Designing a minibinder against a Microbacterium AbiEi domain protein

A site that mixes charged side chains, nonpolar patches and exposed loop backbone is comfortable in water, and a binder must compensate for the water it displaces. Here that site belongs to the AbiEi antitoxin C-terminal domain-containing protein from Microbacterium, and the binder is a 63-residue minibinder.

Target sequence: MVSPFLYFPGERLSLAELTAACLDGLLTPIGEGFMPADAVETSWMRARSLAPLIGDRWAAVRVTAAWVHGAVELEPSRHHLQRASAERARAPRASGVITHDVRIAPADVLVIAGVRVASPERTLVDLARSADADDLAAARAWGGSDPALVASARAWLSRHPRFPYGRRADEVLATTARR

Starting binder: YMEELKKVVAEAVEEYDPDDDLDEAILDAFRAALGEDPDDKLPIREYEELIRLAYKLYEEKNA

All structures and binding changes here are computed predictions, not measurements. Each mutant is made from and compared with the reference, the best design so far. Residues belong to the binder unless identified as the target's.

1. Problem: Glu59, in helix 3, forms a salt bridge with target Arg88. Should we expect lysine in place of Glu59 to boost binding? Solution: No, expect a decline. The mutant has no reliable placement on the target. Reversing the charge probably turns attraction to the arginine into repulsion.

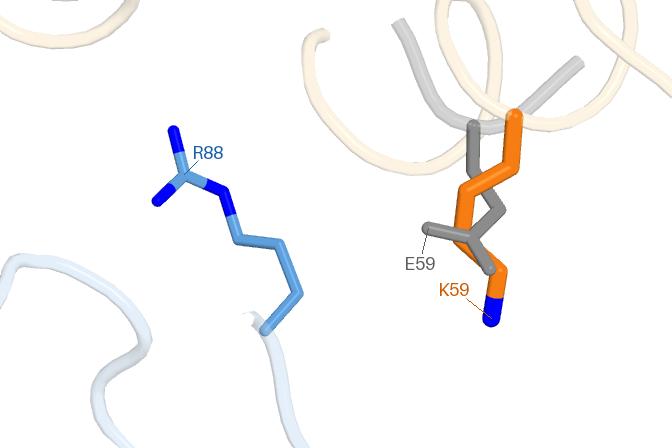
Lysine in place of Glu59 near target Arg88, with the old side chain gray, the new one orange and the target's residues blue. Only one of the repeated predictions is pictured each time, with dashes for its possible hydrogen bonds; the description keeps to bonds found in a majority of the models.

2. Problem: Ile44, in helix 3, rests against target Arg129, Ala131 and Tyr165. Is binding weaker or stronger with proline in place of Ile44? Solution: Weaker, by prediction, and no convincing complex emerges. Proline likely covers less of this patch and may distort the local backbone.

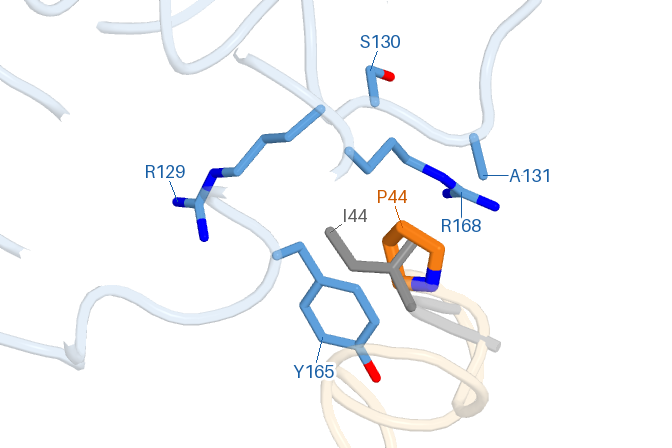
Proline in place of Ile44, overlaid on the reference pose, with target Arg129, Ala131 and Tyr165.

3. Problem: Arg31, in helix 2, hydrogen-bonds to the backbone of target Arg162, although their positive charges lie close. Does methionine in place of Arg31 leave affinity intact? Solution: No, predicted affinity drops, and the binder's position becomes uncertain. The hydrogen bond may be worth more than relief from repulsion.

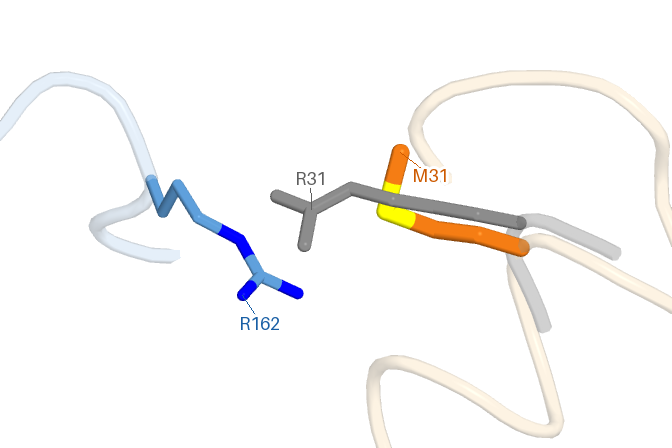
Methionine in place of Arg31, beside target Arg162.

4. Problem: The reference still has Arg31 bonded to the backbone of target Arg162. Should we expect phenylalanine in place of Arg31 to boost binding? Solution: No, a decline is predicted, again without a dependable pose. Both nonpolar substitutes fall short, suggesting that arginine's polar tip matters.

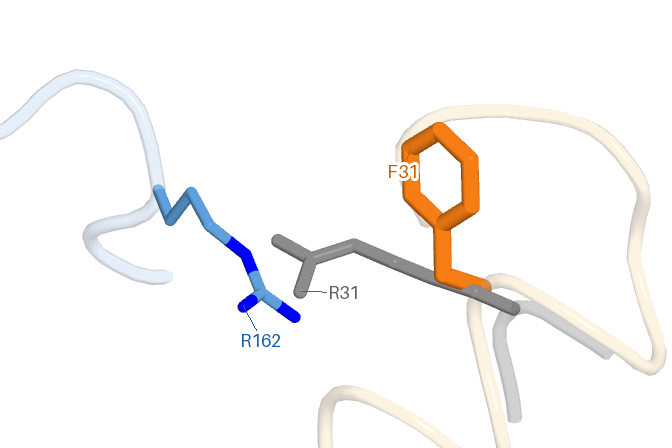
Phenylalanine in place of Arg31, beside target Arg162.

5. Problem: Asp39, in the loop between helices 2 and 3, touches target Tyr165 and hydrogen-bonds to its backbone. Is binding weaker or stronger with glutamate in place of Asp39? Solution: Stronger, as modelled, so this becomes the reference. Glu39 keeps those contacts, leans on target Arg167 and adds bonds to the backbone of target Arg167 and Arg168. Its extra methylene plausibly brings more backbone amides within reach. Elsewhere, Tyr58 meets target Arg88, while Tyr55 leaves target Val102.

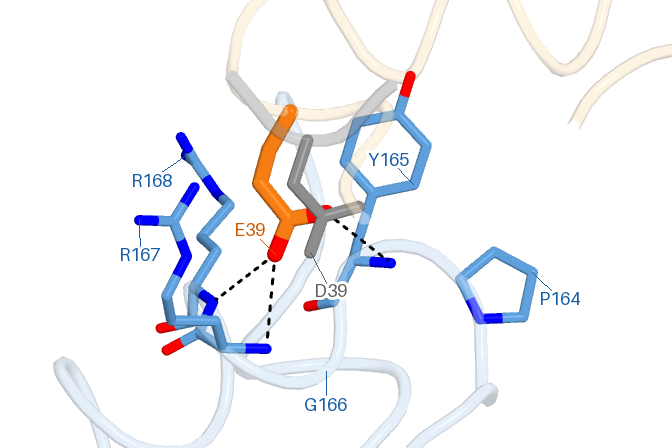
Glutamate in place of Asp39, with target Pro164 through Arg168.

6. Problem: Asp37, in the same loop, only grazes target Arg167. Does lysine in place of Asp37 leave affinity unchanged? Solution: No, predicted affinity actually increases, and Lys37 is kept. It lies along target Arg167 and hydrogen-bonds to the backbone of target Pro161. Pro38 gains contact with target Pro164, while Glu39 loses its bond to target Tyr165. Lysine's reach may outweigh the cost of a positive charge near arginine.

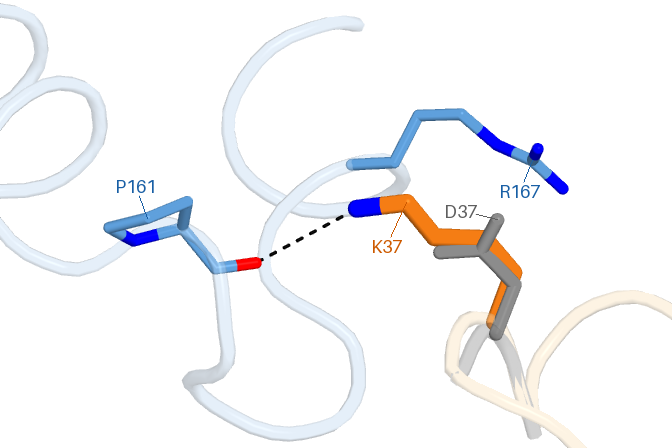
Lysine in place of Asp37, with target Pro161 and Arg167.

7. Problem: Loop residue Pro38 sits against target Pro164 and Tyr165. Should we expect tryptophan in place of Pro38 to boost binding? Solution: No, expect a steep decline. Trp38 touches only target Tyr165. Glu39 regains its bond to that residue, but Asp23 loses a bond to the backbone of target Arg103, and target Arg162 loses both packing from Arg31 and a salt bridge from Glu36. In this setting, the large ring seems to shift the wider interface.

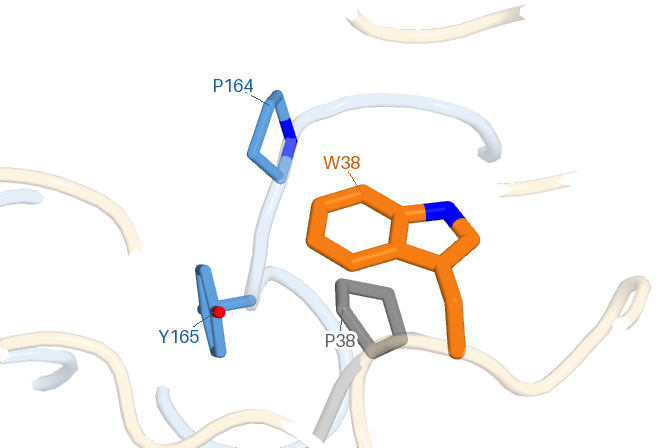
Tryptophan in place of Pro38, with target Pro164 and Tyr165.

8. Problem: Loop residue Asp40 forms a salt bridge with target Arg167. In helix 3, Arg52 skims target Ile98, Thr99 and His100, and Tyr55 covers target Arg88, Asp101 and Val102. Is binding weaker or stronger with glutamate in place of Asp40, histidine in place of Arg52 and arginine in place of Tyr55? Solution: Much weaker, by prediction, with no well-defined complex. Trading an aromatic ring for a positive charge near target Arg88 could contribute, but no replacement is tested alone.

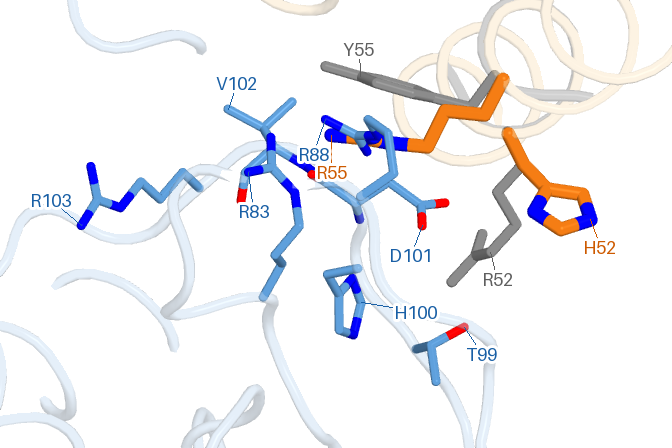
Arginine in place of Tyr55 and histidine in place of Arg52, overlaid on the reference pose, with target Arg83, Arg88 and Thr99 through Arg103.

9. Problem: Pro43, just before helix 3, brushes target Tyr165. Does tyrosine in place of Pro43 leave affinity intact? Solution: No, computed affinity drops sharply, and the binder cannot be placed reliably. This turn may be unable to accommodate a bulky ring.

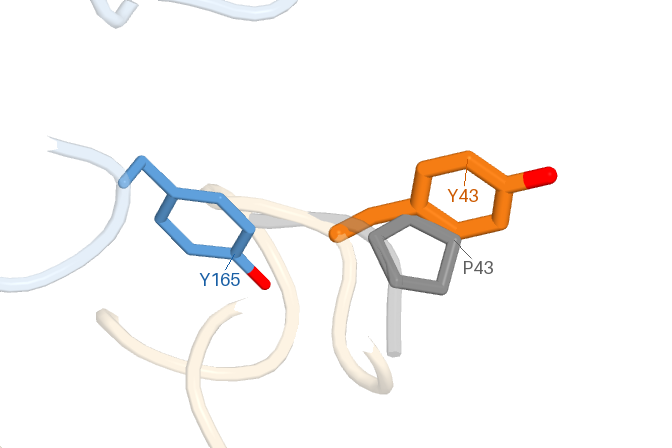
Tyrosine in place of Pro43, beside target Tyr165.

10. Problem: Leu27, in helix 2, lightly contacts target Val102. Lys37 engages target Pro161 and Arg167, and Pro38 meets target Pro164 and Tyr165. Should we expect a boost from phenylalanine in place of both Leu27 and Pro38, with histidine in place of Lys37? Solution: No, expect a decline. Phe27 reaches target Val102 and Pro164, Phe38 keeps proline's partners, and Arg45 bonds to the backbone of target Ala131. However, His37 retains only a faint contact with target Arg167, and Glu39 loses its bonds to target Arg167 and Arg168. Lost loop hydrogen bonds may outweigh the added packing, though no single replacement can be blamed.

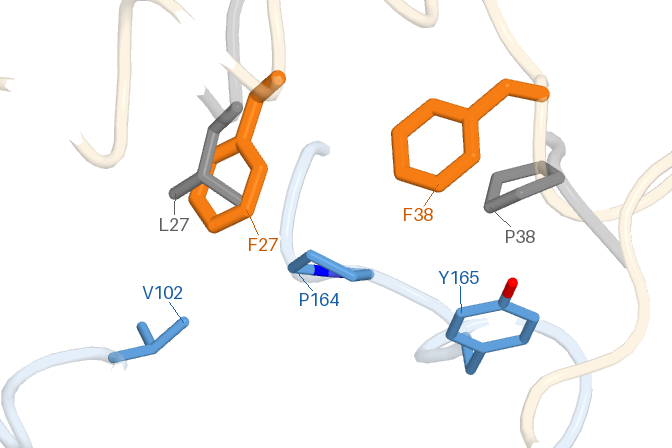
Phenylalanine in place of Pro38 and of Leu27, with target Val102, Pro164 and Tyr165.

11. Problem: Glu39 touches target Tyr165 and bonds to the backbone of target Arg167 and Arg168. Is binding weaker or stronger with arginine in place of Glu39? Solution: Far weaker, as modelled, with no trustworthy pose. Arginine's side chain cannot accept hydrogen bonds from backbone amides, and the target's arginines probably repel it.

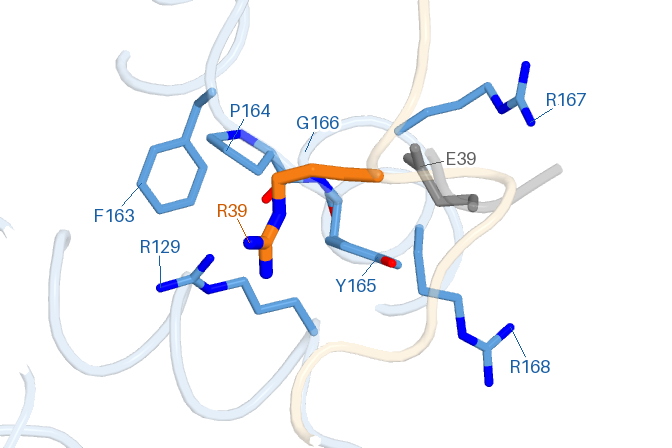
Arginine in place of Glu39, overlaid on the reference pose, with target Arg129 and Phe163 through Arg168.

12. Problem: In helix 3, Arg45 has no consistent target partner, and Tyr58 just reaches target Arg88. Do glycine in place of Arg45 and glutamate in place of Tyr58 leave affinity intact? Solution: No, predicted affinity falls steeply, and the complex is poorly defined. These sparse contacts do not explain the loss. Glycine may loosen the helix, but its effect is not isolated.

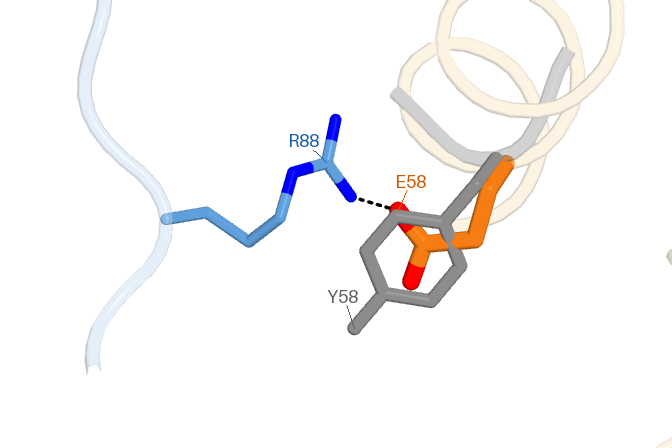
Glutamate in place of Tyr58, beside target Arg88.

13. Problem: N-terminal Tyr1 makes no lasting target contact. Pro38 rests on target Pro164 and Tyr165, while Glu39 engages target Tyr165, Arg167 and Arg168. Should we expect a boost from glycine in place of Tyr1, tryptophan in place of Pro38 and aspartate in place of Glu39? Solution: Yes, a boost is predicted, and all three enter the reference. Gly1 remains unengaged, and Trp38 covers both target Pro164 and Tyr165. Asp39 touches target Tyr165, bonds to its backbone and forms a salt bridge with target Arg167. Lys37 loses its bond to target Pro161, and Tyr47 leaves target Pro164. Given mutant 7, the shorter acid may let tryptophan fit, although a contribution from Gly1 cannot be excluded.

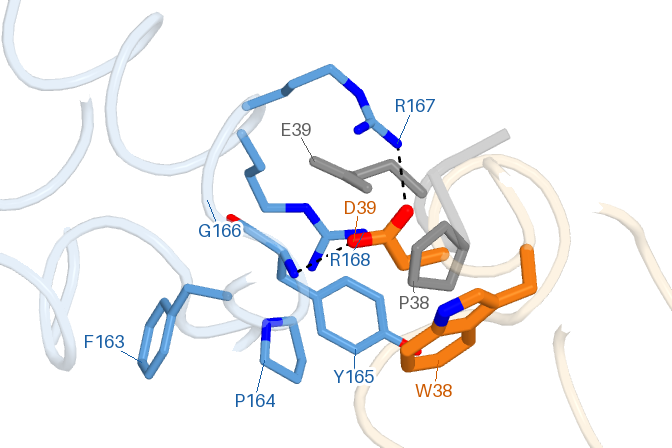
Aspartate in place of Glu39 and tryptophan in place of Pro38, with target Phe163 through Arg168.

14. Problem: Pro43 has a glancing contact with target Tyr165, and Tyr58 now lies against target Arg88. Is binding weaker or stronger with glycine in place of Pro43 and glutamate in place of Tyr58? Solution: Stronger, by prediction, and both are kept. The Gly43 backbone hydrogen-bonds to target Tyr165, and Glu58 forms a salt bridge with target Arg88. Asp23 gives up its bond to target Arg103, and Ile51 leaves target Val102. Glycine offers an amide hydrogen that proline lacks, and glutamate a complementary charge, so either may help. This also makes Gly45 the likelier culprit in mutant 12.

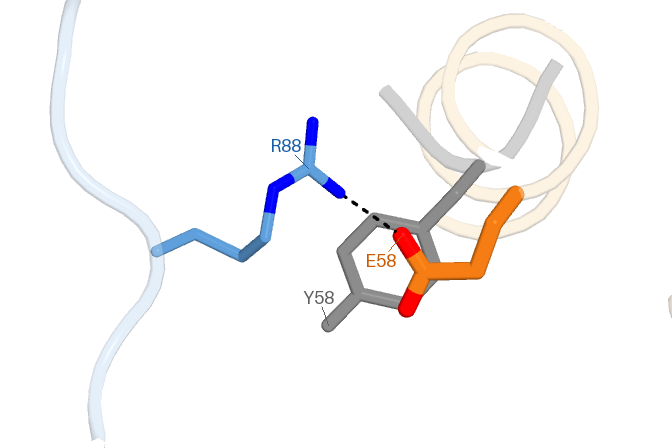
Glutamate in place of Tyr58, beside target Arg88.

15. Problem: Lys37 lies along target Arg167. Does arginine in place of Lys37 leave affinity intact? Solution: Yes, predicted affinity is about the same, and the reference keeps lysine. Arg37 preserves the packing but brings its charge close to that of target Arg167. Either long side chain appears to serve.

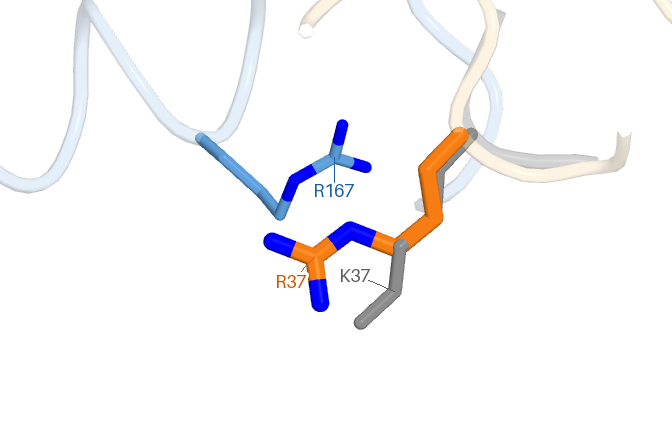
Arginine in place of Lys37, beside target Arg167.

The best design is mutant 14, which has a confidently modelled interface and is predicted to bind far better than the start. It carries Gly1, Lys37, Trp38, Gly43 and Glu58, with position 39 back at aspartate.

Final binder: GMEELKKVVAEAVEEYDPDDDLDEAILDAFRAALGEKWDDKLGIREYEELIRLAYKLEEEKNA

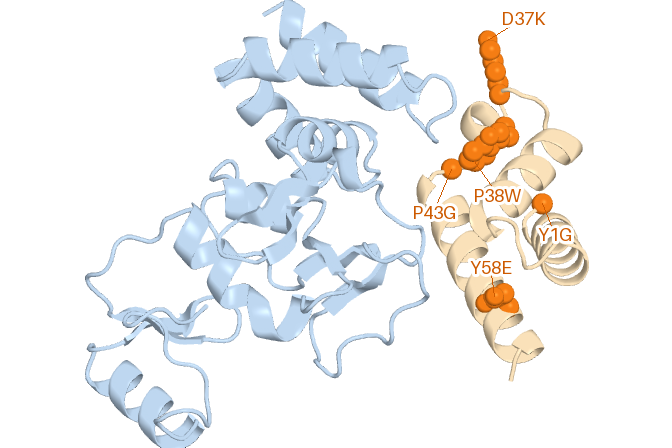
The final complex, with the target pale blue, the binder pale orange and side chains that differ from the start as orange spheres.

The predictions favor a binder whose loop fits closely around target Pro164, Tyr165 and Arg167. That means a long lysine or arginine at 37 and an acid at 39, with Asp40 supplying a further salt bridge. Positions 38 and 39 seem best chosen together, since tryptophan is favored only in designs with aspartate beside it. The backbones of Leu42 and Gly43 bond to target Tyr165, while Ile44 and Tyr47 pack against it.

Around this core, the favored design pairs acids with arginines: Glu36 with target Arg162, Glu48 with target Arg62 and Glu58 with target Arg88. It also retains polar Arg31 and aromatic Tyr55. The predictions disfavor positive charge at 39 or 59, nonpolar residues at 31, tyrosine at 43, proline at 44 and, less certainly, glycine within the helix at 45.